Biochemist: The target is an ArsR family transcription regulator from Lactobacillaceae: MVSSEEALQEFRETIPIFEVLADERRQQIMIELSQHAQGMTVGELTERMHISQPAVSHQLKTLKERHFVAVEHQGTRNYYRVTFDAPLTQVEHLIHTLKADLELKPYLH

The starting nanobody, numbered sequentially, is: EVQLVESGGGLVQAGGSLRLSCVASGIDILKSTMAWYRQPPGNERDWVATIGSEVAYYADSVKGRFTVSRDNAKNTLYLQMNSLEPEDTATYYCWDFGRAIWGQGTLVTVSS

This is the structural model for those sequences.
Amino acid sequence: MVSSEEALQEFRETIPIFEVLADERRQQIMIELSQHAQGMTVGELTERMHISQPAVSHQLKTLKERHFVAVEHQGTRNYYRVTFDAPLTQVEHLIHTLKADLELKPYLH
Amino acid sequence: EVQLVESGGGLVQAGGSLRLSCVASGIDILKSTMAWYRQPPGNERDWVATIGSEVAYYADSVKGRFTVSRDNAKNTLYLQMNSLEPEDTATYYCWDFGRAIWGQGTLVTVSS
């Protein structure tokens, strides 16, 4: 049995995942990267975006900090690629937690 | 650096029991939401059980047979598996929700 306090705490911990996904520029970056399994450099990604390279780099930093992308170093170049597994698993787990809370007994509203 | 190391897997006959351990370093397991997942051969990873601050909850397929617990002194998560069935054969992983970190896994094989 899962308490409403534990379910709420886990929900609060996943809010940053949804905040990352809510930004249209980050959404577009994720779409572009998903179409290039080998990864893309900041320069290559910028060519497909309508914002400056420093702005693209800034968005990639946010995505990397939240584990939506990973970087692979090949020689002098950095290749970014999508790594949805971590945030996706956290959201999936929240669903398991919420379902377990809804199975609690008659004192629920 | 945060690390999770699973152990205790092995070969066991159907109906038997096995206890898995997950030793954590770099985090306080008592203040973490921890889970067990398993990946059957050739299949996707499935949720097994979770323990939050004080409450544990389970996938329907293991309710009543599996128990998750923690040892405060050893910073260790346990999975007690009873009444094992061949369908429980999988690599078992422990997972930290907050950091989304996996252990390396420990193989459990249940023979009929």
């Amino acid at each position: 049995m899962v308490s409403s306090e534990e379910a709420l705490q886990e929900f609060r911990e996943t809010i940053p995942i949804f905040e990352v996904l809510a930004d249209e520029r980050r959404q577009q970056i994720m779409i572009e990267l998903s179409q290039h399994a080998q990864g893309m450099t900041v320069g290559e990604l910028t060519e497909r975006m309508h914002i400056s390279q420093p702005a693209v780099s800034h968005q990639l930093k946010t995505l990397k900090e939240r584990h939506f992308v990973a970087v692979e170093h090949q020689g002098t170049r950095n290749y970014y690629r999508v790594t949805f597994d971590a945030p996706l698993t956290q959201v999936e787990h929240l669903i398991h937690t919420l379902k377990a809370d809804l199975e609690l007994k008659p004192y629920l509203h | 650096e945060v690390q999770l190391v699973e152990s205790g897997g092995g070969l066991v006959q159907a109906g038997g029991s096995l206890r898995l351990s997950c030793v954590a370093s770099g985090i306080d397991i008592l203040k973490s939401t921890m889970a067990w997942y398993r990946q059957p051969p050739g299949n996707e990873r499935d949720w097994v059980a979770t323990i939050g601050s004080e409450v544990a909850y389970y996938a329907d397929s293991v309710k009543g047979r599996f128990t998750v617990s923690r040892d405060n002194a050893k910073n260790t998560l346990y999975l007690q598996m009873n009444s094992l069935e061949p369908e429980d054969t999988a690599t078992y992983y422990c997972w930290d929700f907050g950091r989304a970190i996996w252990g390396q896994g420990t193989l459990v094989t249940v023979s009929s």

Structural biologist: Every structure and binding verdict here is computed, not measured.

Biochemist: What does p.Trp95Tyr + p.Phe97Trp do in CDR3?

Structural biologist: It ranks far worse. The binder's Trp95 originally rests against target Thr89, Gln90 and His93, while its Phe97 spans Glu10, Glu13, Thr14, Gln90 and His93. The variant cannot be placed reliably, so neither substitution can be singled out.

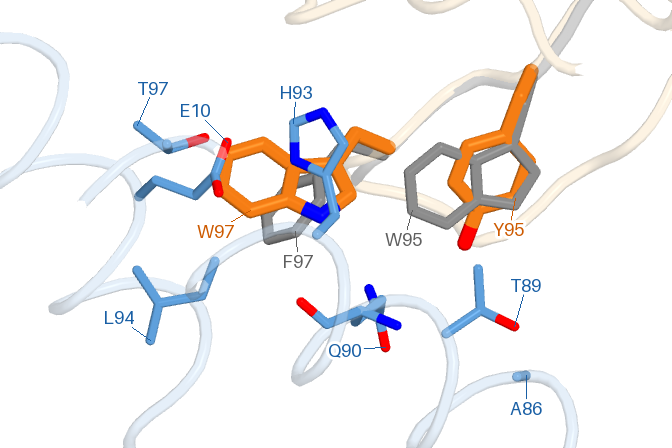
Binder p.Trp95Tyr + p.Phe97Trp overlaid on the earlier pose near target Gln90 and His93, with old side chains gray, new ones orange and target residues blue. In every panel, a dashed line is a polar contact in that particular model; the text goes by what most predictions agree on, which may be fewer bonds.

Biochemist: And p.Val55Ala + p.Tyr57Pro, in CDR2?

Structural biologist: The calculation strongly disfavors it, leaving the pose uncertain. Binder Val55 touches target Met1 and Glu6; binder Tyr57 covers Val2, Thr97 and Ala100 and hydrogen-bonds to Thr97. Proline cannot supply that bond and may strain the backbone.

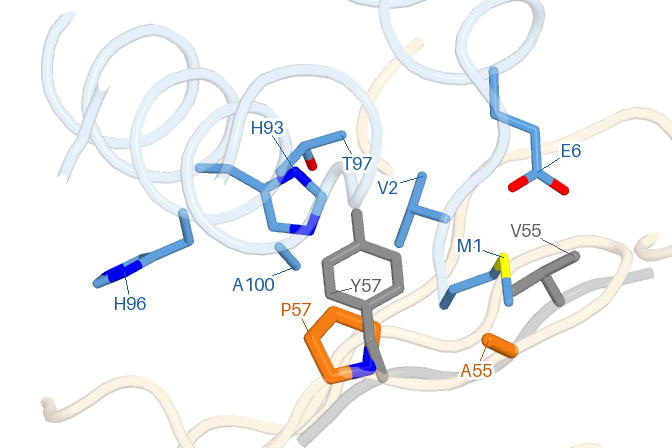
Binder p.Val55Ala + p.Tyr57Pro near target Met1, Val2 and Thr97.

Biochemist: How does p.Glu54Arg + p.Ala100Val fare?

Structural biologist: It comes out behind, without a dependable pose. Binder Glu54 in CDR2 bonds to target Glu6 through the backbone, and binder Ala100 in CDR3 sits against target Ala86 and Gln90. Those contacts don't reveal which change hurts.

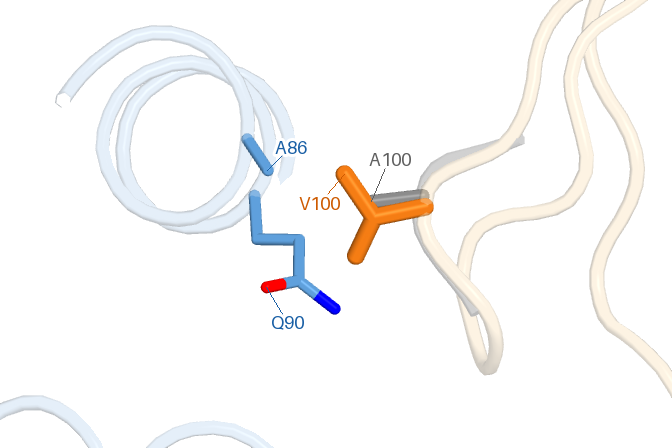
Binder p.Ala100Val overlaid on the earlier pose beside target Ala86 and Gln90.

Biochemist: Next is p.Tyr57Phe + p.Phe97Leu.

Structural biologist: That is predicted to be very damaging. Phenylalanine lacks the hydroxyl for bonding to target Thr97, and leucine offers less surface to the patch around target Glu10. Either could matter, but the new arrangement is unresolved.

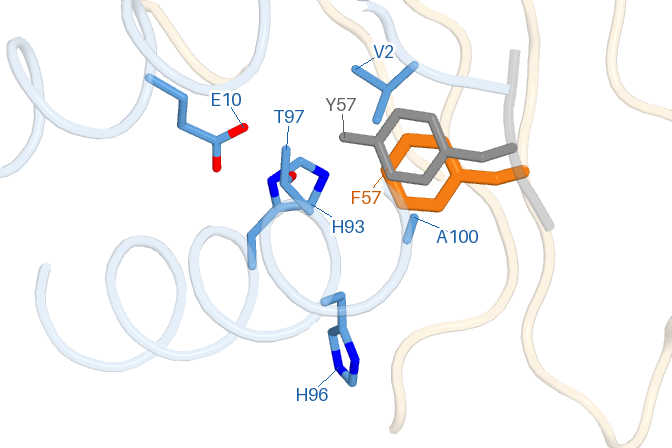
Binder p.Tyr57Phe near target Val2, Thr97 and Ala100.

Biochemist: What about p.Ala56Phe + p.Ala100Leu?

Structural biologist: It falls far behind in the prediction. Binder Ala56 in CDR2 only grazes target Met1, whereas binder Ala100 already meets Ala86 and Gln90. Extra bulk might crowd them, though there is no trustworthy pose to check.

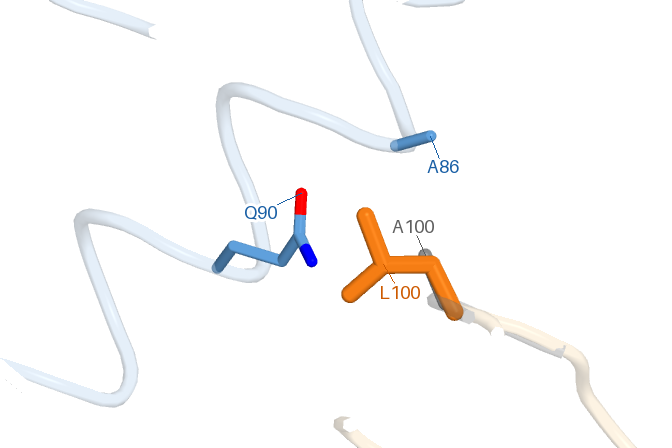
Binder p.Ala100Leu overlaid on the earlier pose beside target Ala86 and Gln90.

Biochemist: And p.Gly52Asn + p.Tyr57Leu?

Structural biologist: This ranks much worse, with its placement in doubt. Binder Gly52 in CDR2 just brushes target Glu6. Leucine at 57 has neither a ring nor a way to hydrogen-bond to target Thr97, a plausible cost.

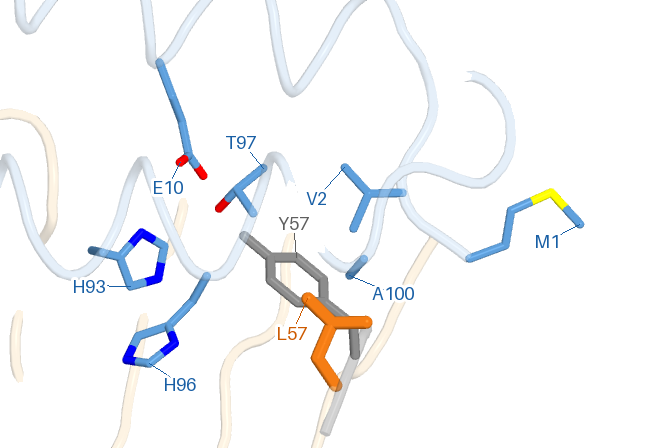
Binder p.Tyr57Leu near target Val2, Thr97 and Ala100.

Biochemist: What happens with p.Ala35Val + p.Val55Leu?

Structural biologist: It is heavily disfavored by the calculation. Both substitutions add hydrocarbon, at binder position 35 in CDR1, close to target His93, and at 55, against Met1 and Glu6. No convincing complex emerges, so the cause is unclear.

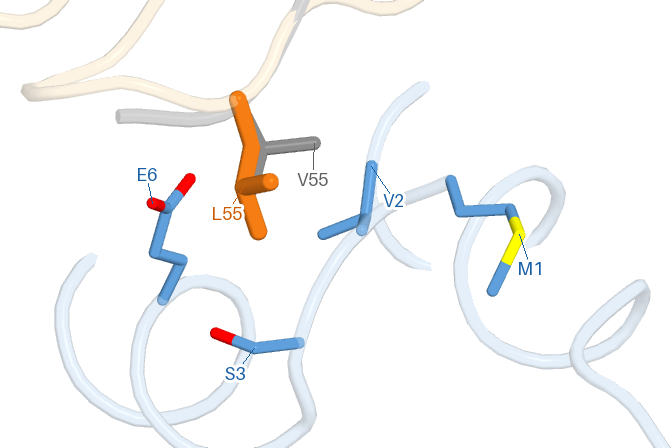
Binder p.Val55Leu overlaid on the earlier pose near target Met1 and Glu6.

Biochemist: Then p.Glu54Thr + p.Ala100Ser?

Structural biologist: It ranks far worse, so the starting design remains the running best. Threonine could in principle keep the backbone bond to target Glu6, and serine adds only a hydroxyl beside target Ala86. The pose is unreliable and the loss unexplained.

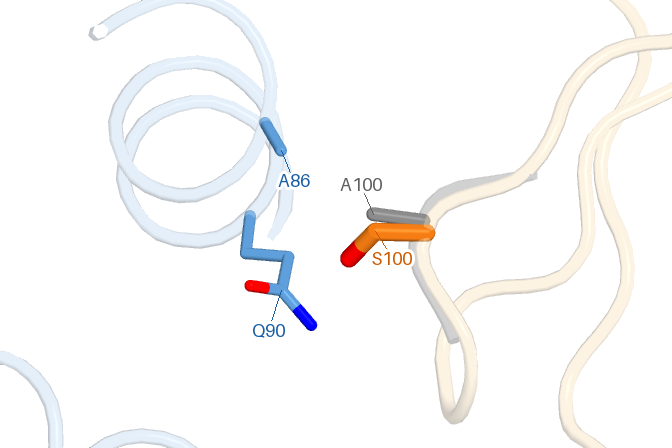
Binder p.Ala100Ser overlaid on the earlier pose beside target Ala86 and Gln90.

Biochemist: How about p.Val55Glu + p.Gly98Lys?

Structural biologist: The pair is predicted to be advantageous and becomes the running best. Binder Glu55 gives up valine's packing and only skims target Met1. In CDR3, Lys98 makes a backbone hydrogen bond to target Gln90, which glycine scarcely reached. That bond may help, as may lysine's charge on this acidic face, but neither substitution is tested alone.

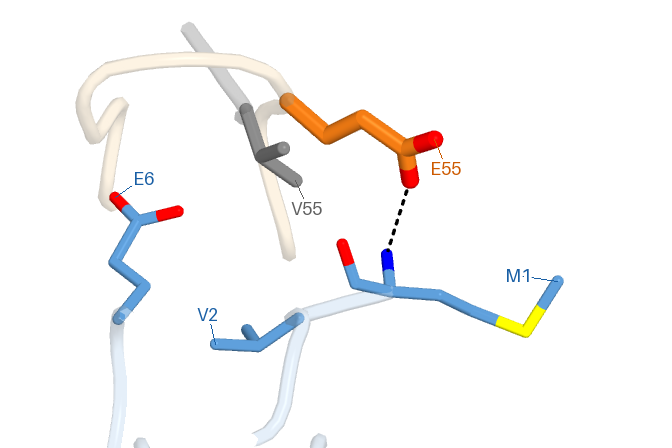
Binder p.Val55Glu near target Met1, Val2 and Glu6.

Biochemist: On that background, what does p.Ala35Tyr + p.Tyr57Gln do?

Structural biologist: It comes out far behind, with no credible placement. Tyrosine may be too large where alanine just reaches target His93. Glutamine can hydrogen-bond, but lacks the flat ring that covers target Val2, Thr97 and Ala100.

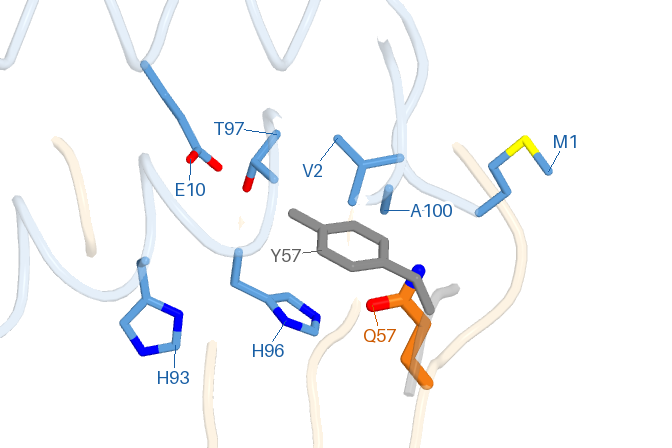
Binder p.Tyr57Gln near target Val2, Thr97 and Ala100.

Biochemist: And p.Ser53Ala + p.Phe97Leu?

Structural biologist: The calculation disfavors it. In CDR2, Ala53 keeps serine's backbone bond to target Glu6. Leu97, however, retains only target Glu10 from phenylalanine's broad patch. Binder residues 97 and 98 lose their backbone bonds to Gln90, and binder Ala100 leaves Ala86 and Gln90, suggesting that CDR3 loosens.

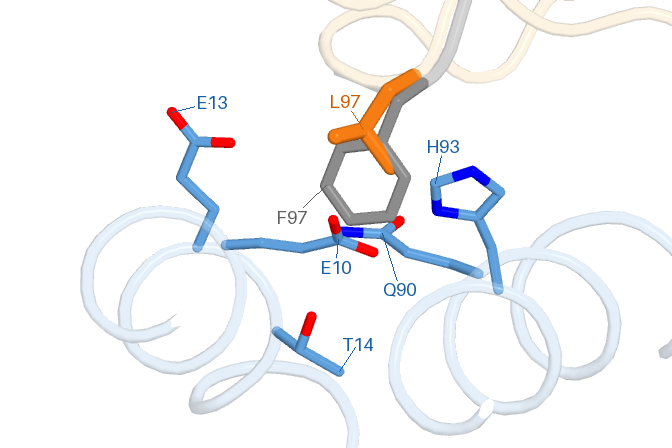
Binder p.Phe97Leu near target Glu10, Gln90 and His93.

Biochemist: What about p.Leu30Ser + p.Thr33Arg, in CDR1?

Structural biologist: It ranks better, and both substitutions carry forward. Binder Thr33 hardly reaches target Glu10 and His93; Arg33 lies against both and forms salt bridges with Glu6, Glu10 and Glu13. Its long, positive side chain suits that acidic helix and probably explains the gain, since position 30 makes no lasting contact either way. Binder Glu55 also meets target Val2 and bonds to the Ser3 backbone, while framework Tyr37 reaches His93.

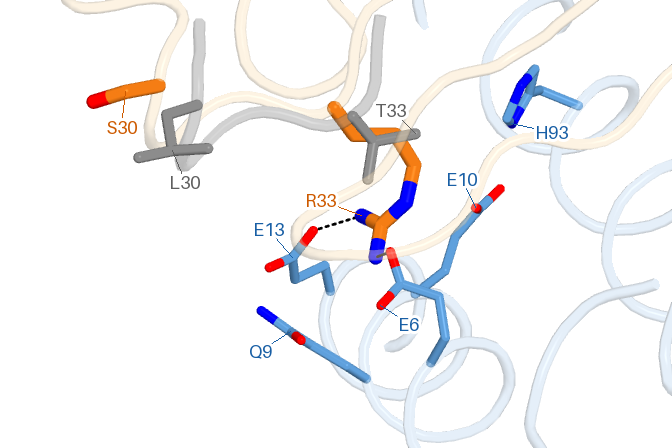
Binder p.Leu30Ser + p.Thr33Arg, with target Glu6, Glu10, Glu13 and His93.

Biochemist: Next comes p.Ser53Arg + p.Phe97Leu.

Structural biologist: It is predicted to be damaging. Binder Ser53 bonds to target Glu6 through both backbone and side chain; arginine keeps only the backbone bond and forms no salt bridge. Leu97 holds only target His93, losing the Gln90 bond. Binder Glu55 also lets go of target Val2 and the Ser3 backbone.

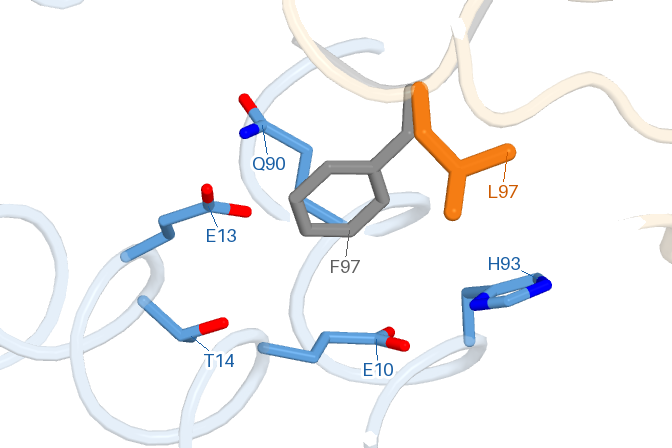
Binder p.Phe97Leu with target Glu10, Thr14, Gln90 and His93.

Biochemist: And p.Gly52Val + p.Tyr57Ser?

Structural biologist: That comes out behind the running best. Binder Val52 gains contact with target Glu6, but neighboring Ser53 loses its backbone bond there. Ser57 merely brushes target Met1, apparently too short to reach Val2, Thr97 and Ala100 as tyrosine does.

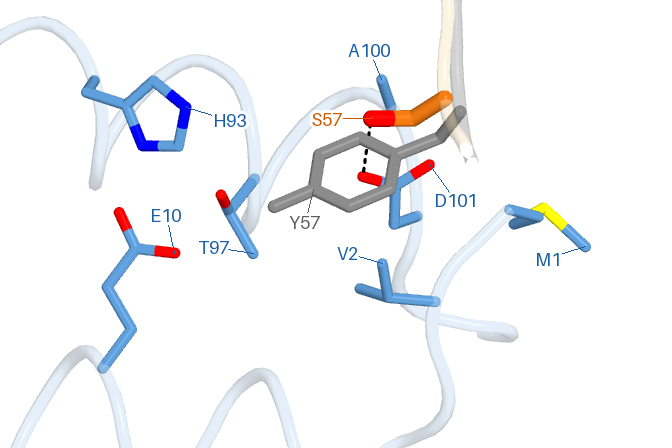
Binder p.Tyr57Ser near target Met1, Val2 and Thr97.

Biochemist: What does p.Tyr57Trp + p.Phe97Asn give?

Structural biologist: It is favored by the calculation and becomes the running best. Binder Trp57 preserves tyrosine's contacts, including the hydrogen bond to target Thr97, and extends to Glu6. Asn97 covers less than phenylalanine, but keeps target His93 and the backbone bond to Gln90, and adds a hydrogen bond to Glu10. An amide plausibly suits this polar patch in a way leucine cannot. Binder Lys98 now touches target Glu13, and Trp95 trades His93 for Ala86. The credit belongs to the pair.

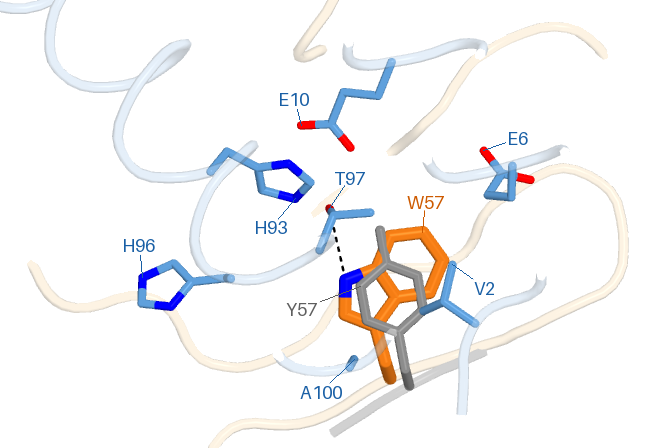
Binder p.Tyr57Trp near target Val2, Glu6, Thr97 and Ala100.

Biochemist: And p.Thr50Val + p.Glu55Asp?

Structural biologist: It ranks worse. In CDR2, Val50 touches target His93 and His96 but lacks threonine's hydroxyl for bonding to His93. The shorter Asp55 loses glutamate's bonds to target Ser3. Binder Trp57 and Asn97 also lose their bonds to Thr97 and Glu10. New bonds elsewhere, including binder Tyr37 to target Glu92, apparently don't compensate.

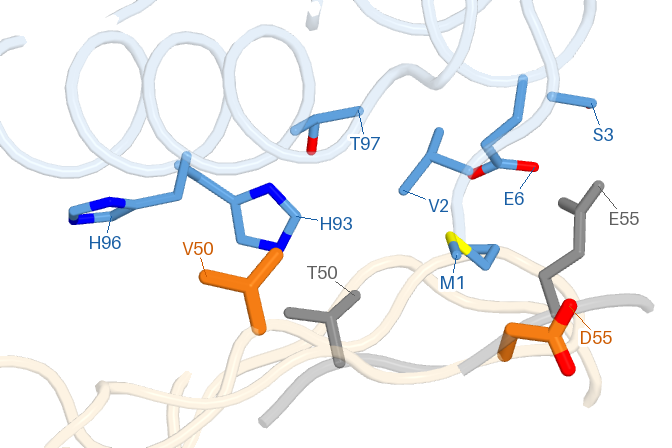
Binder p.Thr50Val + p.Glu55Asp near target Ser3, Glu6 and His93.

Biochemist: Which design comes out best overall?

Structural biologist: The one carrying p.Leu30Ser + p.Thr33Arg + p.Val55Glu + p.Tyr57Trp + p.Phe97Asn + p.Gly98Lys. It ranks far better than the start, with a confidently predicted interface: EVQLVESGGGLVQAGGSLRLSCVASGIDISKSRMAWYRQPPGNERDWVATIGSEEAWYADSVKGRFTVSRDNAKNTLYLQMNSLEPEDTATYYCWDNKRAIWGQGTLVTVSS

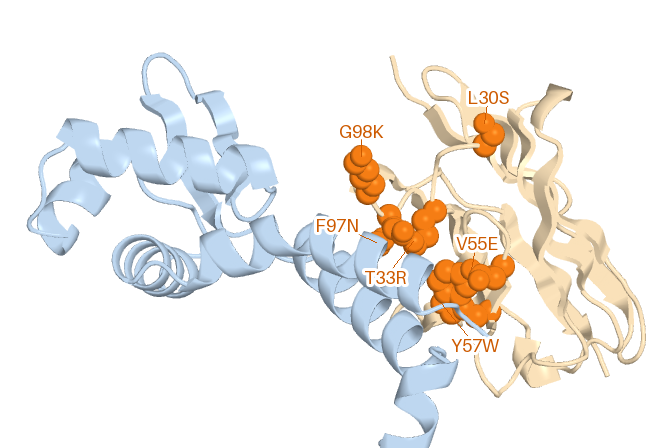
The final complex, with target pale blue, binder pale orange and side chains differing from the start as orange spheres.

Biochemist: So what does this target want from a binder?

Structural biologist: The predictions favor positive and polar groups facing its Glu6, Glu10 and Glu13: arginine at binder position 33, serine at 53 and asparagine at 97. Binder position 57 seems to need an aromatic ring that also hydrogen-bonds, as tyrosine and tryptophan do with target Thr97. Binder Thr50 supplies a hydroxyl for target His93, and Glu55 reaches target Ser3 despite the like charge of nearby Glu6.

Along the target's other contact helix, the favored design keeps backbone bonds from binder Asn97 and Lys98 to Gln90. The binder's aromatic Tyr37, Trp47, Trp95 and Trp102 cover the stretch from target Asp85 to His96.

The calculations argue against leucine at binder position 97, anything at 57 lacking the ring or the hydrogen bond, and replacing Ala35, Gly52, Glu54 or Ala100 with the residues tried. Because every round pairs substitutions, these individual preferences remain inferences.